# Fitting a minibinder to the methyltransferase RlmH

A site that combines an exposed strand edge, oily helical surfaces and charged side chains poses a mixed chemical problem: a binder has to displace water without leaving polar groups unpaired. Here the site belonged to RlmH, the rRNA large subunit m3Psi methyltransferase from Acidobacteriaceae, and the binder was a 94-residue miniprotein. However plausible they seem, all structures and binding effects described here were computed, not measured.

Target sequence: MNRQAGRTPAYAILLDSRGKEYSSEEFAGQIGRLRDEGTQRLVLAVGPADGWSPEARQRADLLLSLGRMTLPHQLARVVLAEQVYRAFTILAGHPYHSGH

Starting binder: QNSIEMEIETGKNRYRITEPYASDSGIPVSFITIEMPPNRNASPSSRRRRRLRIRIRRRRSSSSSSSSEEETMELIYRLMKRLSDLLLNRLENQ

Backbone model:
């Protein structure tokens, strides 16, 4: 009926080779904007080797690409986790990302 | 459930980032969940560099995971812990 599934869903980002590519600064900016717009939960998902179903792609709020190369699932998890960490250092203004 | 949790505090904002096990729905899917703070208070001194605290914790379930998933979780945990330690050391030396 009208509210049995009615909790607000997370903002869903799917990792997809056909998604948008960002610099680390742009990715951090996306997370910061979602925070400022009142998003309470963000989910970033790494999908199966065969790719996401059309339904999943249509339901996602954003498709994200880490580049055109193919990464195996477990390595993509590691890379995504590192990029999330990096995004939060950028949002906090700390020098991890600045490097040289 | 097995997961890696990272808490990041900067100023008055507290974020929780969780990477649980891949889904058991028959398709290997994994995800990172970020819980945003419910109340974002900018302090009047928000122009200053904010103090950053990072805590990384691994939560284990009662049963063993597959060896591949366990290795992946350990790799992610070690990487995040190492990067956090390096960042914190640079802040202390500046």
């Amino acid at each position: 009926m009208n509210r049995q599934a009615g909790r607000t869903p997370a903002y869903a980002i799917l990792l997809d080779s056909r998604g948008k590519e960002y610099s680390s600064e742009e990715f951090a900016g996306q997370i910061g904007r979602l925070r400022d717009e009142g998003t309470q939960r963000l989910v970033l998902a790494v999908g199966p080797a065969d790719g996401w179903s059309p339904e999943a792609r249509q339901r996602a709020d954003l498709l994200l690409s880490l580049g055109r190369m193919t990464l195996p699932h477990q390595l993509a998890r590691v890379v995504l986790a590192e990029q999330v960490y990096r995004a939060f250092t950028i949002l906090a203004g700390h020098p991890y990302h600045s490097g040289h | 459930q097995n997961s890696i949790e990272m808490e990041i505090e900067t100023g008055k904002n507290r974020y929780r980032i969780t990477e649980p096990y891949a889904s058991d729905s028959g398709i290997p899917v994994s995800f990172i969940t970020i819980e945003m703070p419910p109340n974002r208070n900018a302090s009047p001194s928000s122009r200053r560099r904010r103090r950053l605290r990072i805590r990384i914790r691994r939560r284990r379930s009662s049963s063993s995971s597959s060896s591949s998933e366990e290795e992946t979780m350990e790799l992610i945990y070690r990487l995040m812990k190492r990067l956090s330690d390096l960042l914190l050391n640079r802040l202390e030396n500046q």

Each variant carried swaps in the binder and was compared with the reference, the best design up to that point. When swaps came together, their separate effects could only be inferred.

## The paired strands and their flanking contacts

With E19R and L75P, predicted affinity fell. Binder Glu19 had formed a salt bridge with target Arg77, and binder Leu75 had rested against target Val78. The variant could not be placed reliably, but arginine may have introduced charge repulsion, while proline, which lacks a backbone NH, may have disturbed the binder's helix.

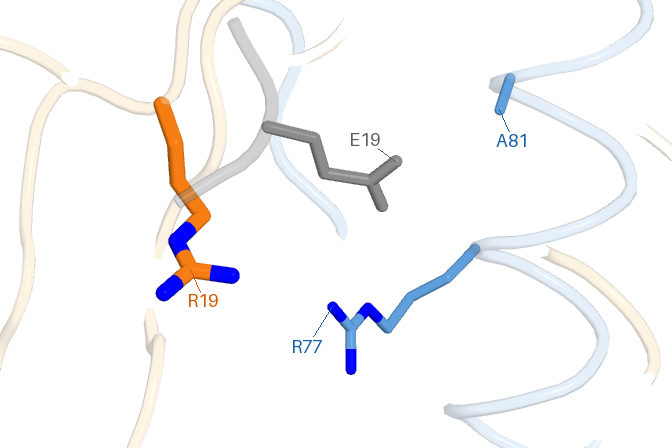
E19R is overlaid on the reference's pose near target Arg77 and Ala81, with the old side chain gray, the new one orange and target residues blue. Each close-up shows one of several predicted models, with close polar atoms joined by dashes; the discussion ignores those that don't recur across predictions.

The combination of I8L, S30D and L83A was predicted to be harmful. Binder Ile8 had touched target Phe88, and binder Leu83 had met target Tyr85 and Tyr96. Binder Ser30 had hydrogen-bonded to target His73, Arg77 and the Val46 backbone. No dependable complex emerged, though burying a charge beside paired strands could have been costly.

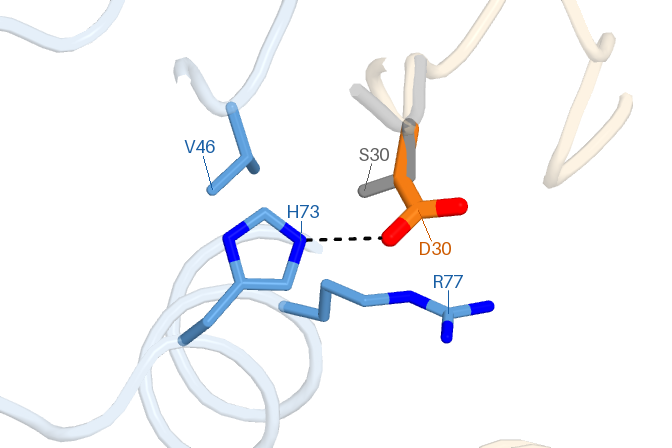
S30D is shown with target Val46, His73 and Arg77.

I8Y with L52S made binding less likely, by the model. Tyrosine may have crowded target Phe88, while serine offered less surface to target His94, which the leucine had contacted. The variant's position was too uncertain to confirm either idea.

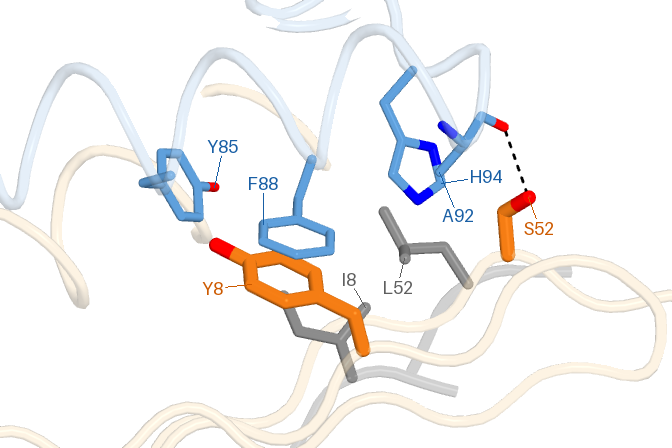
I8Y and L52S appear with target Tyr85, Phe88, Ala92 and His94.

After F31L, I32P and Q94A, the modelled interaction got weaker. Binder Phe31 had covered target Val43 and Ala45, whereas binder Gln94 was peripheral. Binder Ile32 had paired its backbone with target Leu44. Proline cannot donate a backbone hydrogen bond, making it a plausible cause, although the new geometry was unresolved.

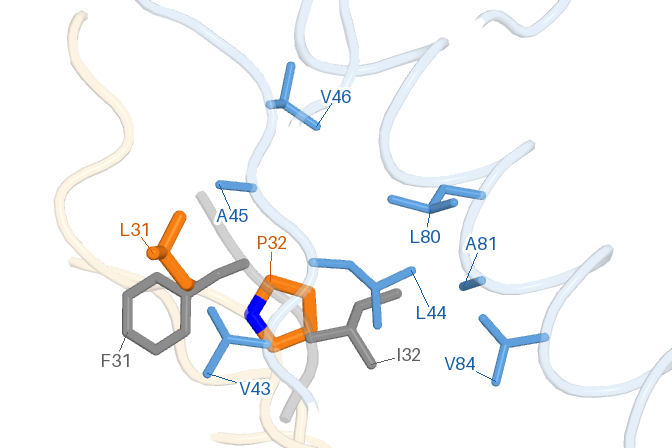
I32P and F31L are drawn with target Val43 through Val46, Leu80, Ala81 and Val84.

Predicted affinity was lower for L52Q with L75M. The leucines had contacted target His94 and Val78, respectively. More flexible side chains might have fitted less snugly, but there was no trustworthy arrangement to inspect.

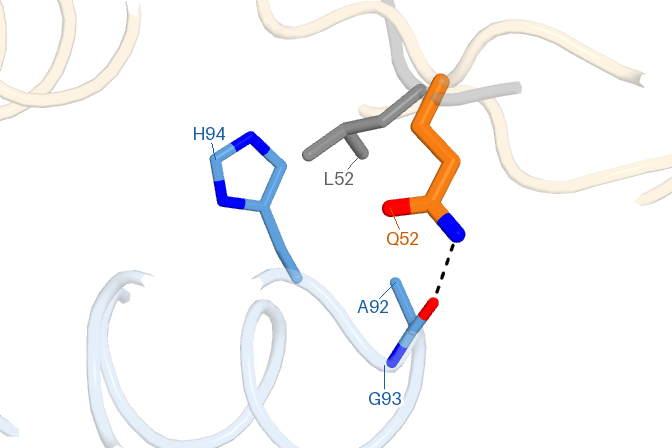
L52Q is shown beside target Ala92, Gly93 and His94.

Pairing F31M with I34K lowered predicted affinity. Binder Ile34 had nestled among target Leu42, Leu44 and Phe88, where lysine would probably pay a penalty for shedding water. Methionine also removed the ring lying over the target's strand. The model found no convincing placement.

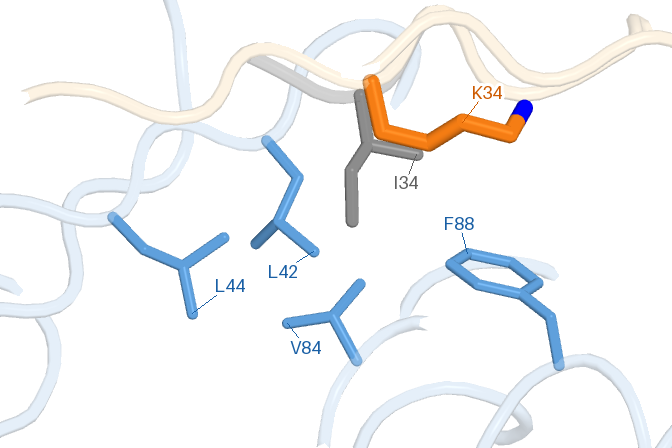
I34K appears among target Leu42, Leu44, Val84 and Phe88.

A variant carrying S30E, E35M and I76M was less likely to bind, by the model. Binder Glu35 had only grazed the target, while binder Ile76 had pressed against target Arg77 and Val78. The new contacts were uncertain. Both variants with an acid at binder position 30 had now lost ground, suggesting that nearby target Arg77 did not guarantee a useful salt bridge.

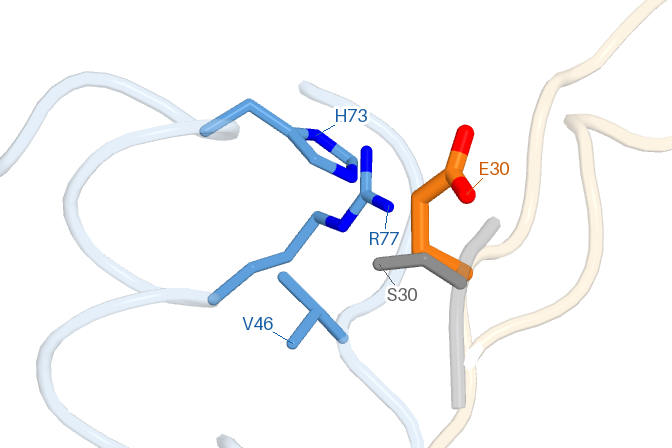
S30E is drawn with target Val46, His73 and Arg77.

Together, M36D, R49H and L87F weakened the modelled interaction. Binder Met36 had lain against target Arg35, Thr39, Gln40 and Leu42, a surface that short, charged aspartate probably covered poorly. Binder Arg49 had been marginal, and binder Leu87 had touched target Tyr96. Without a reliable complex, the cause remained open.

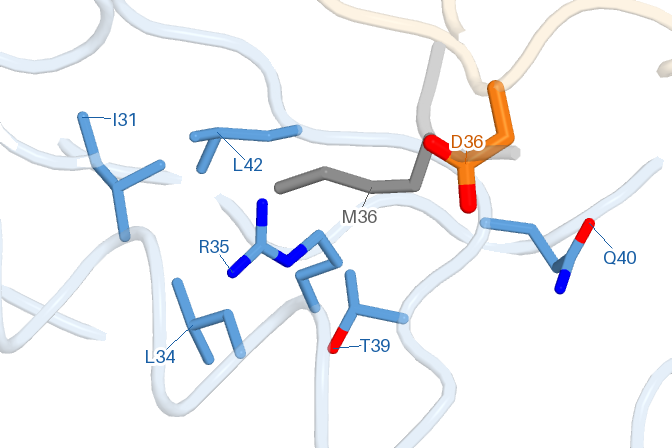
M36D is shown with target Ile31, Leu34, Arg35, Thr39, Gln40 and Leu42.

## The target's long helix and the adjoining strand

With E69D and L83I, predicted affinity rose, and this variant became the reference. Binder Asp69 kept the salt bridge to target Arg77 using a shorter side chain. Binder Ile83 still lay against target Tyr85 and Tyr96, although its backbone hydrogen bond to the former disappeared. These contacts did not explain the gain.

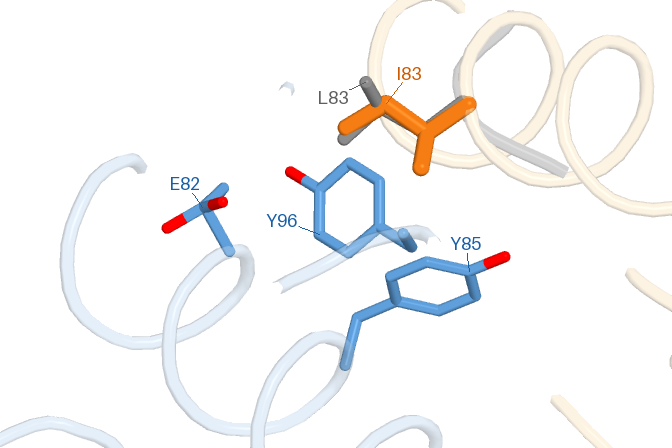
L83I appears beside target Glu82, Tyr85 and Tyr96.

F31R plus R90L was predicted to be harmful. Binder Arg90 had scarcely reached the target, so the likelier cause was replacing binder Phe31 with a charge over nonpolar target Val43 and Ala45. No clear binding mode emerged. Leucine and methionine had also appeared here in losing variants, hinting that the ring itself mattered.

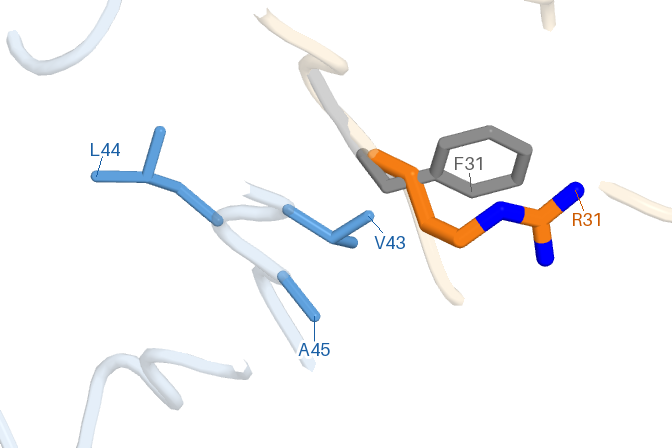
F31R is drawn with target Val43, Leu44 and Ala45.

For I34S with L79F, predicted affinity fell sharply. Binder Leu79 had only brushed target Val78, whereas binder Ile34 had filled the space between target Leu42, Leu44 and Phe88. The variant's placement was doubtful, but serine, like lysine earlier, probably suited this oily patch poorly.

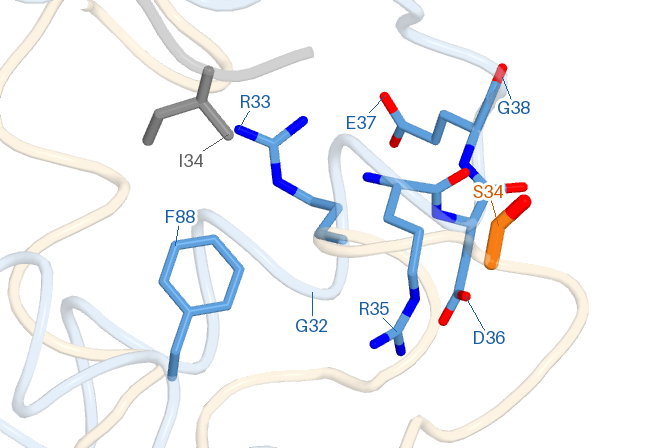
I34S is overlaid on the reference's pose, with target residues including Arg35, Asp36 and Phe88.

The swaps E19Q, S30A and N41Y were predicted to be helpful together, and all were carried forward. Binder Gln19 gave up the salt bridge to target Arg77, and binder Tyr41 made no consistent contact. Binder Ala30 lost serine's side-chain hydrogen bonds but kept its backbone pairing, fitting against target Val46 and Arg77.

Nearby, the backbones of binder Pro20 and Tyr21 gained hydrogen bonds to target Arg77. Binder Pro28 reached target Ala45, while binder Val29 left target Trp52. This rearrangement may have more than repaid the lost polar contacts.

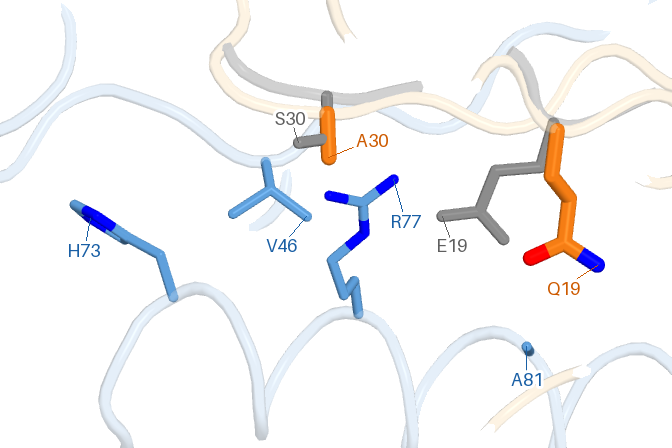
S30A and E19Q are shown with target Val46, His73, Arg77 and Ala81.

## The surfaces around target Tyr85 and Phe88

Y15K with I76K made the modelled interaction much weaker. Binder Tyr15 had hydrogen-bonded to target Arg35 and leaned on target Phe88, while binder Ile76 had adjoined target Arg77 and Val78. Each swap put a positive charge near a target arginine, so repulsion was plausible, though the model could not settle on a complex.

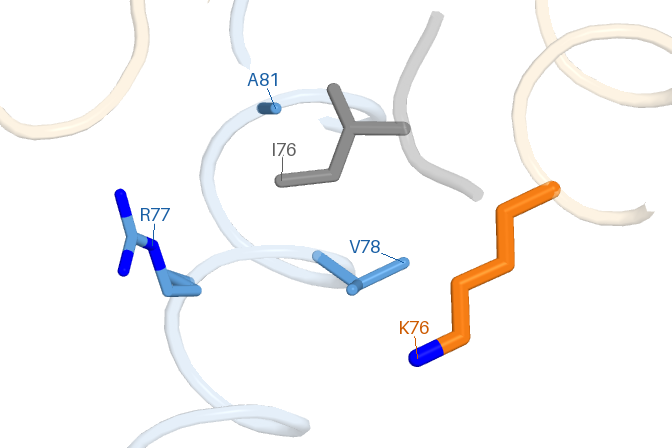
I76K is overlaid on the reference's pose near target Arg77, Val78 and Ala81.

Predicted affinity was higher with S68E and I83K, which both entered the reference. Binder Glu68 made fuller contact with target Gln74 than serine had. Binder Lys83 stayed against target Tyr85, formed a salt bridge with target Glu82 and hydrogen-bonded to target Tyr96. Binder Leu75 also regained contact with target Val78. Lysine may have suited this spot because its carbon chain could lie along a ring while its charged tip found partners.

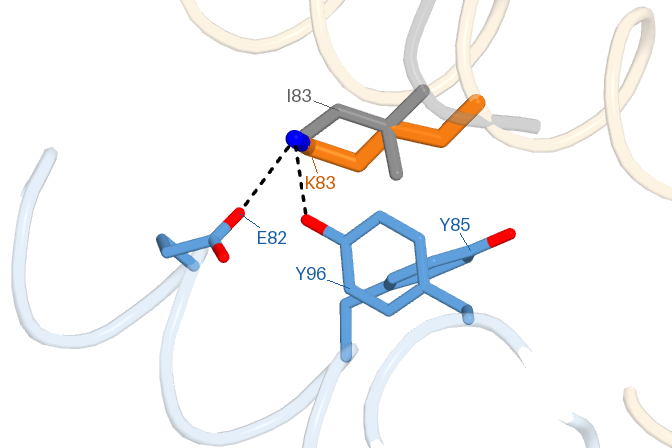
I83K is drawn with target Glu82, Tyr85 and Tyr96.

Combining Y15H and I27A made binding far less likely, by the model. Binder His15 still touched target Phe88 but lost tyrosine's hydrogen bond and packing with target Arg35, perhaps because it was too short. Binder position 27 was marginal before and after, and binder Ile76 lost contact with target Ala81.

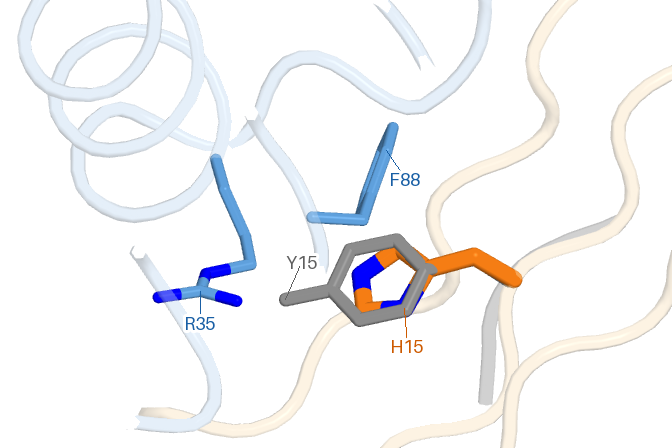
Y15H appears with target Arg35 and Phe88.

M80L on its own strengthened the modelled interaction and was kept. Like methionine, binder Leu80 sat against target Tyr85. Its neighbours gained contacts: binder Leu79 with target Glu82, and binder Ser84 with target Tyr85. The branched, less flexible leucine may have seated this stretch of helix better.

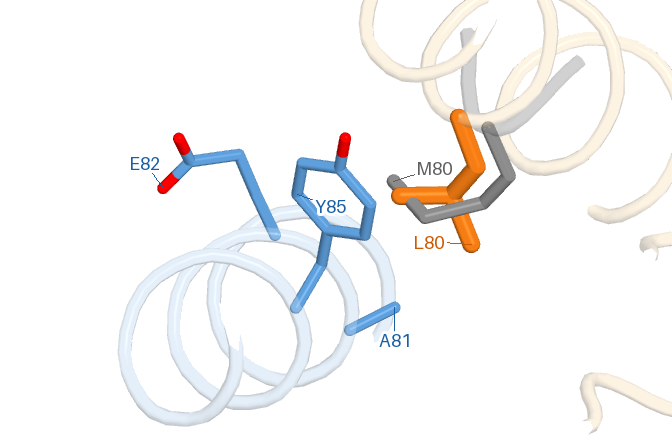
M80L is shown beside target Ala81, Glu82 and Tyr85.

## The interface as a whole

The best design overall combined E19Q, S30A, N41Y, S68E, E69D, M80L and L83K. Its predicted affinity was far higher than the starting binder's, and its interface was modelled with confidence.

Final binder: QNSIEMEIETGKNRYRITQPYASDSGIPVAFITIEMPPNRYASPSSRRRRRLRIRIRRRRSSSSSSSEDEETMELIYRLLKRKSDLLLNRLENQ

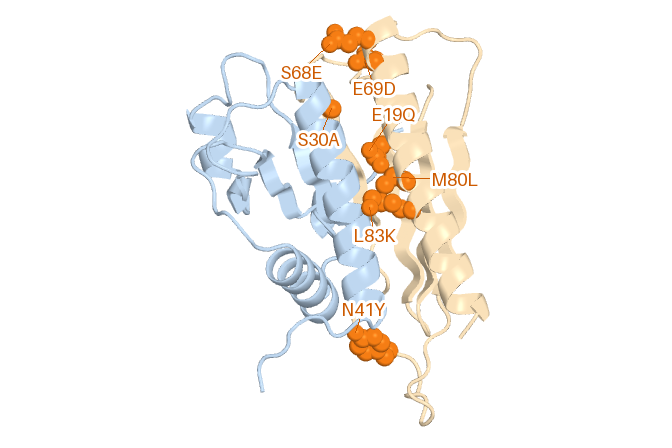
The final complex shows the target in pale blue and the binder in pale orange, with side chains that differ from the start as orange spheres.

The predictions favored a binder strand pairing through positions 30, 32 and 34 with the backbones of target Val46, Leu44 and Leu42. On the binder, they preferred a small, neutral residue at 30, an aromatic ring at 31, hydrophobic side chains at 32, 34 and 36, and tyrosine at 15 to span target Arg35 and Phe88.

Along the binder's helix, the favored pattern was an acid at 69 facing target Arg77, with branched, nonpolar residues at 75, 76 and 80. Only leucine at 80 was tested alone. Lysine suited binder position 83, although only its contact with target Tyr85 persisted in the final model.

The predictions argued against prolines in the paired strand or helix, acids at binder positions 30 and 36, polar residues at 34, and positive charges at 15, 19, 31 and 76, all inferred from combined swaps.